# Designing a nanobody against an actinomycete hydrolase

The target is a hydrolase from Actinomycetes, possibly one domain of it: MSVTALDPNTALVVIDLQQGILAASTAPYPAREVLERSIALAGAFRAAKLPVVLVRVSFAADGGDVPPGRTEQNRGGAGPARPEGWDRLSAELLDPSDLVVTKHNWGAFHGTDLDVQLRRRGVTQIVLAGVATSIGVESTARAAHEHGYHVTLAVDAMSDLDAEAHRNSVQRIFPRLGETGTTEEVLALLAGSR

The starting binder is a nanobody (VHH): QVQLQESGGGLVQAGGSLRLSCTASGRTIAGYVIGWFRQAPGKDREFVAAIITFSGTTDNAGSVKGRFTISRDNAKNTVYLQMNSLKPEDTAVYYCAAGYYRELDSIEAYKYWGQGTQVTVSS

Co-folded model of the target and the binder:
């Protein structure tokens, strides 16, 4: 079943549409399409006077806030240095009215003030978009569900490094956390409810 | 805030063609629905065509369906209205407008407007 409702106090949360991540080759949707759909969602939420939260991931220059665990992907030491500006949010997406949350982890709630910002604005539902579907987006969706938010996933405004990972999130995980819909379905509900 | 500038209007004989352009500045058109409206002397503005810029989905008024085609070029921040088989009743000032996603043919959905460009179709 697709999305059925937007709450009066809903917020848009956009995950990691920043220079270094937008440069990646993504599937099933190119990063450019995710960005354009997120720009449209953000504009509509701002026009409705609803919160827009732009989330970015960043780390200190000394790497001291990088999660320290051994993983199969970090064998052989540190990867290449991140290019300057990799953590800069897309200028096309930014607006001075937006909330910006910097995370140091996959999930946007972990170790940030996201929950405080949403709760103090009376937010009961979030709409999620961004990159990567199975990583930062899914981690955020799982945490939002556990925190008691209604979660709506704009699944054509998301993409991943692996199309099968995206499909798994959308088909197997997201229906257990909330409701999935397209950007156009979310925009239509927003327009109809205001 | 997006700013819109129309161009391409003029005088044309019935049966002829014109292409109108709407170039945006200040923000990318990708965040908007872009519509064309027209206003003949003594009449209200009426819907002509609209496009959802991120998907390419279009809607045309019945009176222009099959004759007018709306398109976009997001890289140039521009929307076009190709007007073919023009009739004297198409004579009007044509306005480009930008809004957020809503009913595409609803004038209330459009918040930002261009100055307009005159199209005159002679018999």

The site is mostly helical. One target stretch supplies E36, R37, I39, A40, G43, A44, R46 and A47, another supplies T183, E184, L187, A188 and A191, and loop residues E92, L94 and D95 complete it. All three binding loops of the nanobody, CDR1 to CDR3, touch this surface.

Residues are numbered sequentially along each chain, without an antibody numbering scheme. Every structure and binding outcome here is a computational prediction, not a measured result. Each round is compared with the parent sequence, the best design up to that point.

## Y100R

Binder Y100, in CDR3, lies against target G43, A44 and A47. What happens when arginine takes its place?

The variant ranks far lower, and the model cannot place it reliably. These small target residues probably offer a flat, nonpolar surface that suits a ring better than a flexible, charged chain.

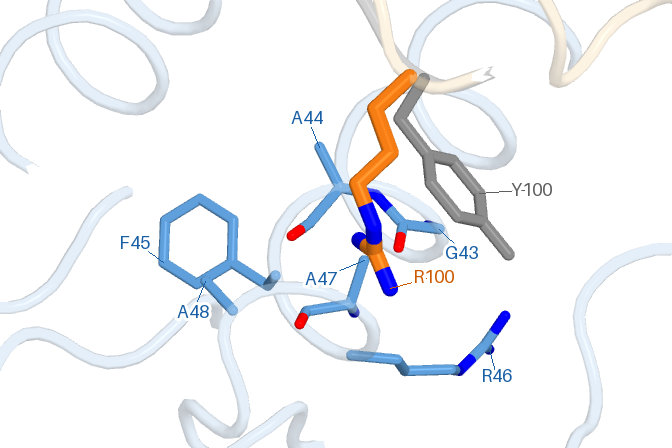
Y100R laid onto the parent's pose near target G43, A44 and A47, with the old side chain gray, the new one orange and target residues blue. Each close-up shows one of several predicted models, with close polar atoms joined by dashes; the text follows the consensus of the predictions, so the two can differ.

## G31Q

In CDR1, binder G31 only grazes target I39 and A40. How does glutamine fare here?

It ranks about level with the parent sequence, which is retained. Q31 rests on target G43, while binder N74 gains contact with target E36 and binder Y101 with target E184. Extra contacts need not improve a prediction.

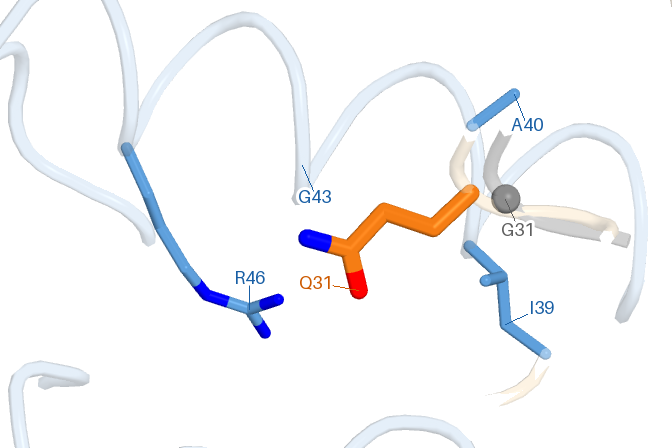
G31Q beside target I39, A40, G43 and R46.

## Y101K

Binder Y101, in CDR3, covers target L187 and A188. What does lysine do in this spot?

The result is a far poorer predicted binder, with no dependable docking arrangement. Leucine and alanine offer nothing to compensate a buried charge, so the broad tyrosine ring is likely the better partner.

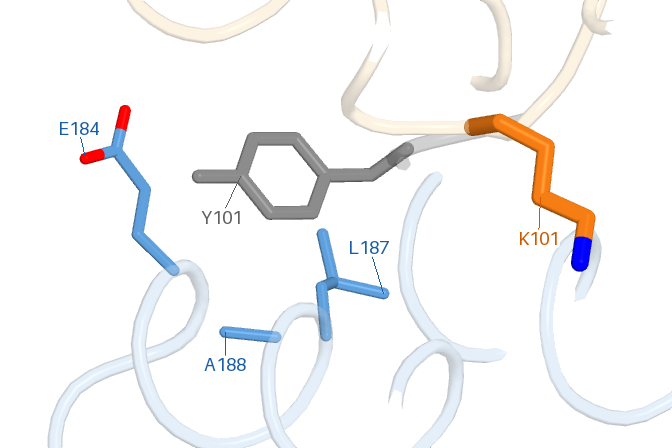
Y101K beside target E184, L187 and A188.

## F54Y/Y101R

Binder F54, in CDR2, sits among target E36, R37, A40, T183, E184 and L187, bridging both helical stretches. Suppose it gains a hydroxyl while arginine replaces binder Y101 over target L187 and A188. How does the pair rank?

The calculation strongly disfavors it and settles on no clear pose. A positive charge at 101 may again be responsible, so the effect of F54Y alone remains unknown.

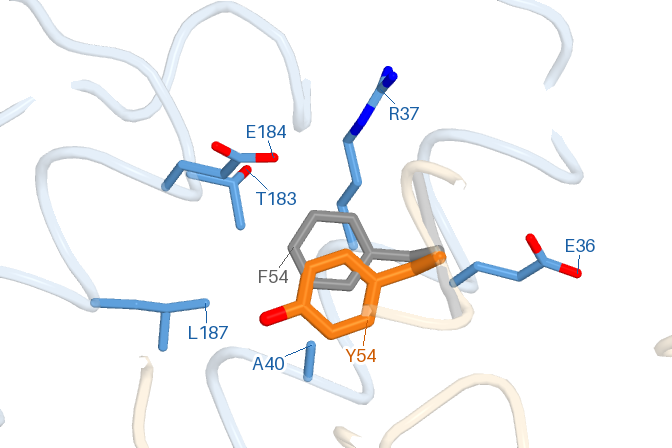
F54Y laid onto the parent's pose among target E36, R37, A40, T183, E184 and L187.

## G31S

Binder G31, at the edge of target I39 and A40, now becomes serine. What follows from adding this small polar side chain?

The design comes out far behind in the prediction, and its placement is uncertain. Size alone cannot be the reason, since the larger glutamine is tolerated, and the contacts leave the difference unexplained.

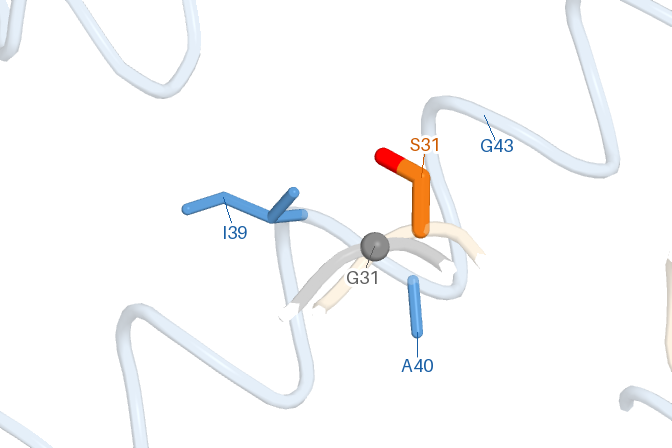
G31S near target I39, A40 and G43.

## F54L

Binder F54 has target E36, R37 and A40 on one side and T183, E184 and L187 on the other. How does leucine, also nonpolar, compare?

It ranks much lower, and the model finds no convincing way to seat the nanobody. Hydrophobicity alone seems insufficient: the smaller, branched leucine probably cannot fill the space between the helices as the flat ring does.

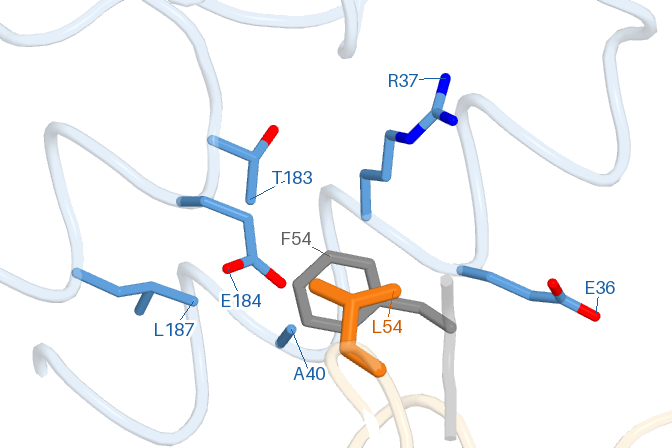
F54L among target E36, R37, A40, T183, E184 and L187.

## T57G

Binder T57, in CDR2, makes only glancing contact with target E184. What is the effect of removing its side chain?

The variant ranks lower. G57 has no lasting contact with the target. Little direct contact is lost, so the cost may lie in flexibility, since glycine tends to loosen the backbone.

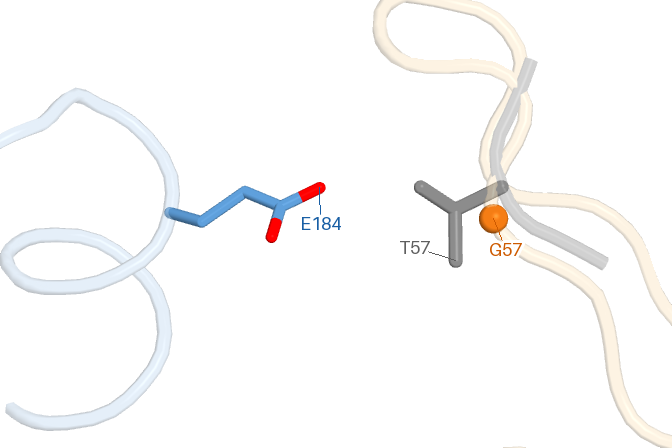
T57G near target E184.

## R102A

Binder R102, in CDR3, leans on target A191. Where does trimming it to alanine leave the design?

It is a better predicted binder, and R102A joins the parent sequence. A102 makes no consistent target contact, but neighboring Y101 now also lies against target E184. Removing a long, charged side chain from a nonpolar spot may let that tyrosine settle more closely.

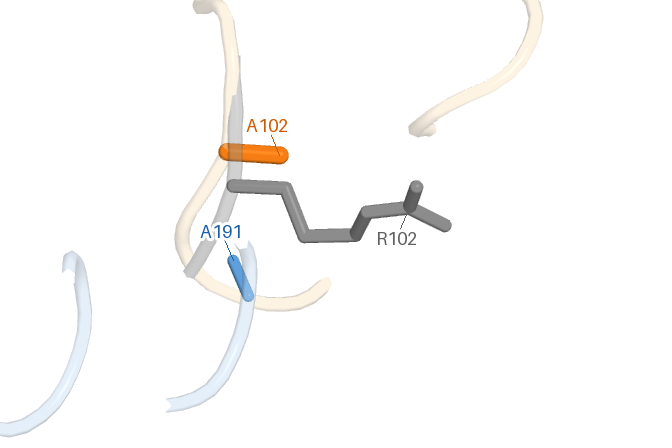
R102A beside target A191.

## I52K

Binder I52, in CDR2, just brushes target E184. How does the calculation treat a lysine near this acid?

It ranks the variant far lower. K52 does form a salt bridge with E184, but binder F54 loses its contact with target R37, and binder Y101 loses its contact with E184. The charge pair seems to come at the expense of aromatic packing.

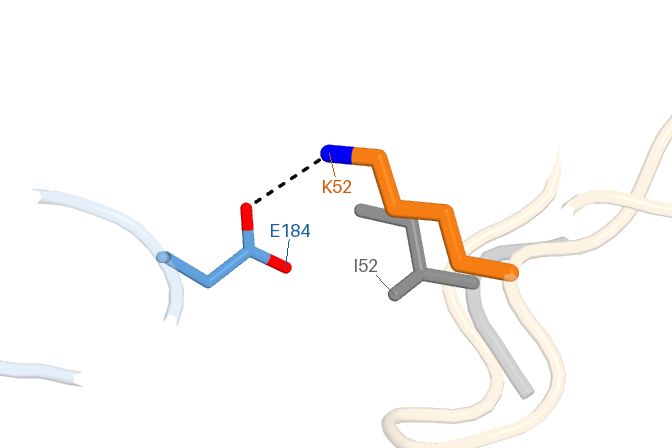
I52K beside target E184.

## T53G

Binder T53 directly precedes F54 in CDR2 and has no persistent contact with the target. Does a glycine here make a difference?

This design comes out ahead in the prediction, so T53G is carried forward with R102A. G53 also stays off the target, and the contacts do not explain the gain. One possibility is that glycine eases the backbone turn that presents F54.

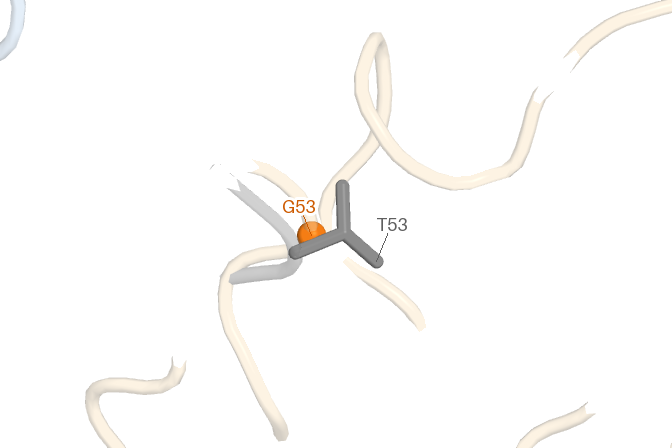
T53G, with no target residue close enough to be drawn.

## Y32F

Binder Y32, in CDR1, likewise has no regular partner on the target. What comes of deleting its hydroxyl to give phenylalanine?

The ranking is essentially unchanged, and the parent sequence keeps tyrosine. F32 does not engage the target either, which suggests that the hydroxyl contributes little to the interface.

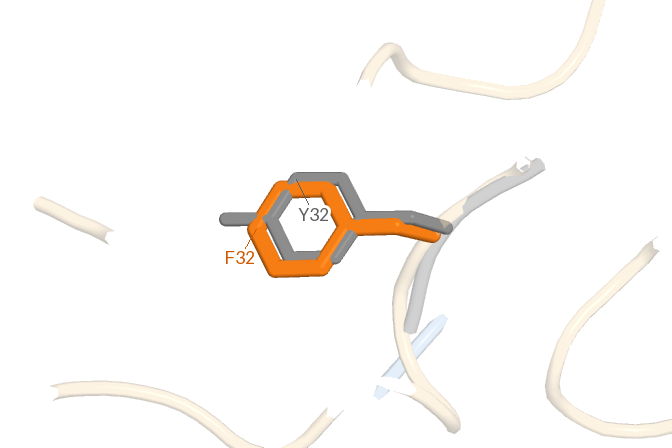
Y32F, with no target residue near enough to show.

## R27K/A30P

In CDR1, binder R27 forms a salt bridge with target D95 while lying near the similarly charged target R46, and binder A30 touches target E36. How do lysine at 27 and proline at 30 perform together?

They make a poorer predicted binder. K27 keeps the salt bridge and P30 still meets E36, but binder T28 loses its contact with target I39. Either the shorter cation or the rigid proline could shift the loop, and this round cannot separate them.

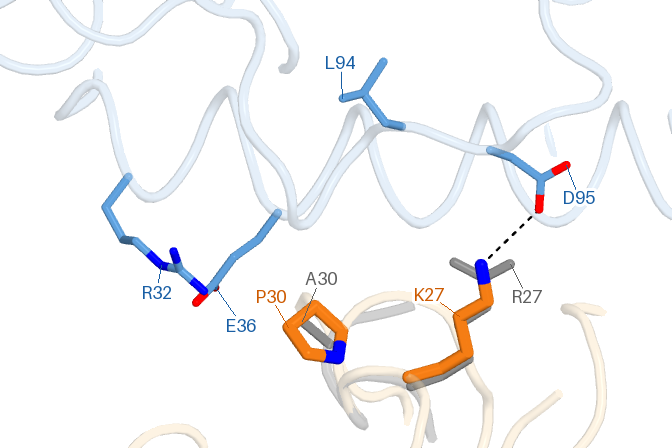
R27K/A30P with target R32, E36, L94 and D95.

## T57R/A109T

Binder T57, which scarcely reaches target E184, becomes arginine. Binder A109, a CDR3 residue with no stable target contact, becomes threonine. Which way does the prediction go?

The pair is favored by the calculation, and both substitutions enter the parent sequence. R57 forms a salt bridge with E184, binder Y101 gains a hydrogen bond to the same acid, and T109 stays clear of the target. Arginine's reach and charge plausibly suit E184, but neither substitution is tested alone, so the credit belongs to the pair.

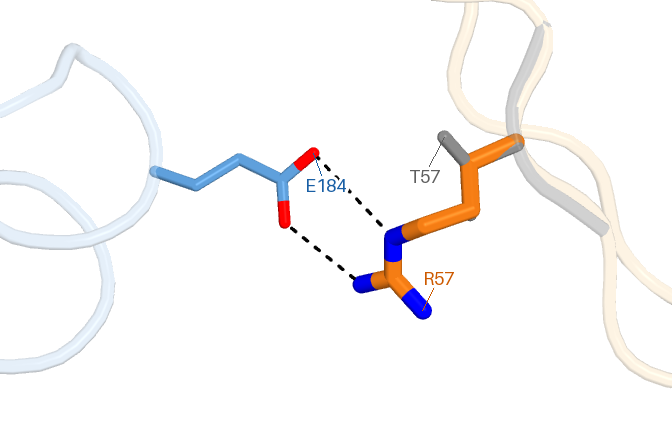
T57R beside target E184.

## F54E

The target residues around binder F54 include basic R37, acidic E36 and E184, and uncharged A40, T183 and L187. What does glutamate do in these mixed surroundings?

It comes out far behind in the prediction, with no trustworthy pose. The substitution removes the ring and would put a negative charge between two target acids, costs that probably outweigh any attraction to R37.

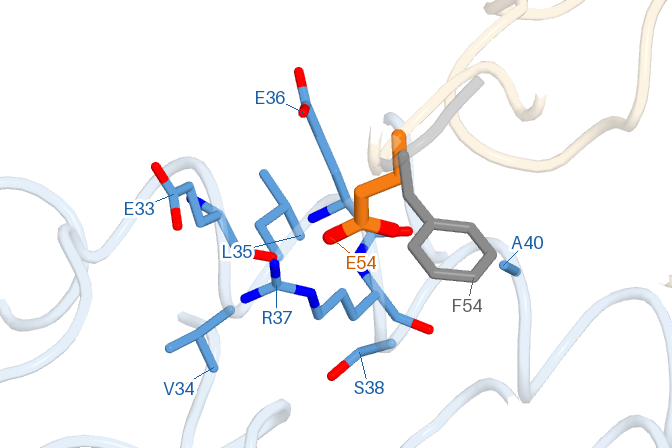
F54E laid onto the parent's pose near target E33, E36, R37 and A40.

## Y100E

Binder Y100 spreads its ring over target G43, A44 and A47. How does the design respond to glutamate at this position?

It is a much poorer predicted binder. E100 hydrogen bonds to the backbone of A44 and still touches A47, but the packing against G43 and A44 is gone. Together with Y100R, this suggests that the patch suits neither sign of charge.

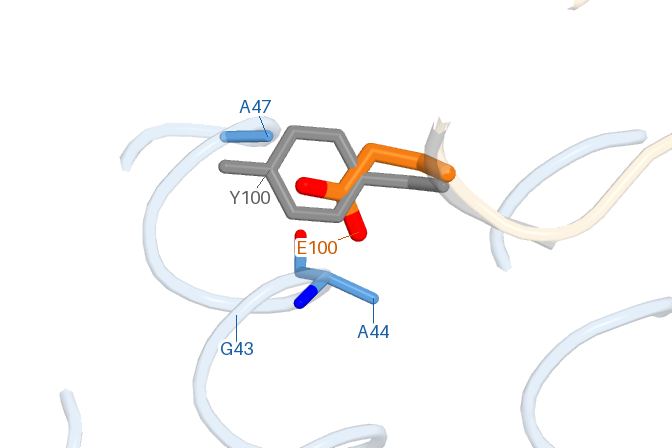
Y100E beside target G43, A44 and A47.

## G31S/R57T

Serine replaces binder G31, which skims target I39 and A40, while binder R57, the salt-bridge partner of target E184, returns to threonine. Where does this combination rank?

It ranks far below the parent sequence. S31 meets I39 and A40 and hydrogen bonds to the backbone of target E36. Binder T57 and S55 both hydrogen bond to E184, and binder Y101 reaches target A191. However, the salt bridge at 57 is gone, binder R27 leaves target D95 and R46, and binder T28 leaves I39. The new contacts apparently do not repay the lost salt bridges, and either substitution could contribute to the drop.

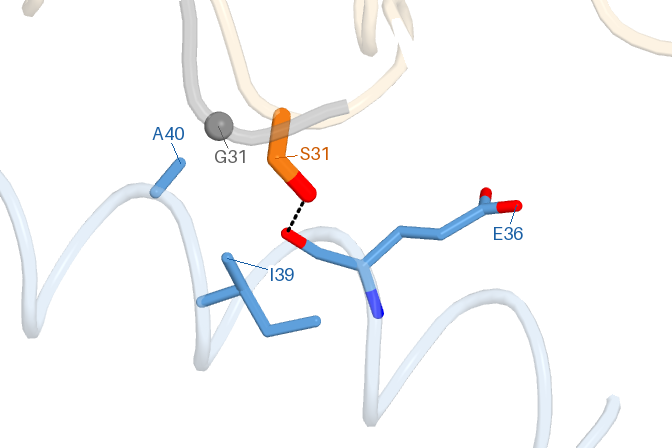
G31S beside target E36, I39 and A40.

## Y100H

Binder Y100, on target G43, A44 and A47, now becomes histidine. What does the calculation make of a smaller, more polar ring?

The two designs rank about equally, and the parent sequence stays as it is. H100 covers the same target residues as tyrosine. A flat, largely uncharged ring therefore seems to matter more here than tyrosine itself.

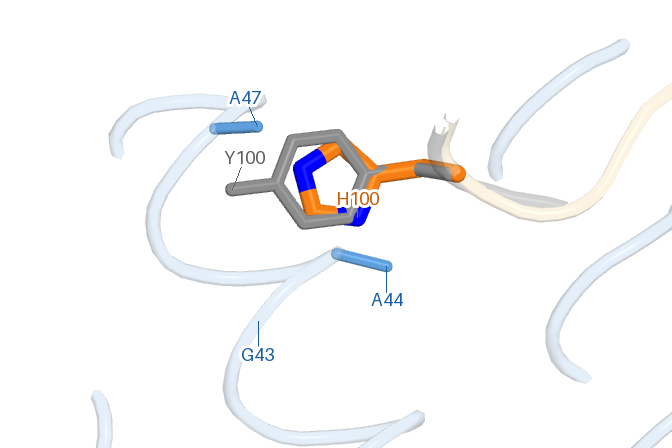
Y100H against target G43, A44 and A47.

## The design with T53G/T57R/R102A/A109T

The best design overall carries T53G/T57R/R102A/A109T: QVQLQESGGGLVQAGGSLRLSCTASGRTIAGYVIGWFRQAPGKDREFVAAIIGFSGRTDNAGSVKGRFTISRDNAKNTVYLQMNSLKPEDTAVYYCAAGYYAELDSIETYKYWGQGTQVTVSS

It ranks far higher than the starting nanobody, and its interface is predicted with confidence.

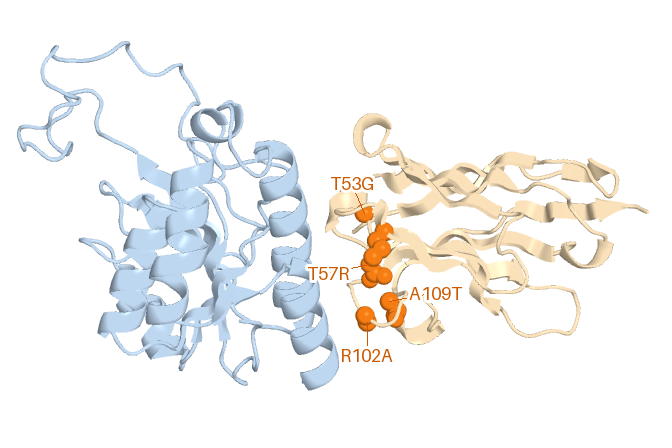
The whole final complex, with the target pale blue, the binder pale orange and the side chains that differ from the start as orange spheres.

## What this target wants from a binder

The predictions favor an aromatic core: binder F54 between the two helical stretches, tyrosine or histidine at 100 over target G43, A44 and A47, and Y101 over target L187 and A188. Every variant with a charged side chain at one of these positions ranks far lower, as does the one with leucine at 54.

Around that core, the favored design pairs binder R27 with target D95 and binder R57 with target E184, which also accepts a hydrogen bond from Y101. Binder T28 rests on target I39, while binder A30 and framework residue N74 meet target E36. Next to the rings, the calculation prefers glycine at 53 and alanine at 102, although neither holds a target contact.

The predictions also argue against serine at 31, lysine at 52, glycine at 57 and the R27K/A30P pair. They favor a new salt bridge or hydrogen bond only where the aromatic packing and the existing charge pairs survive.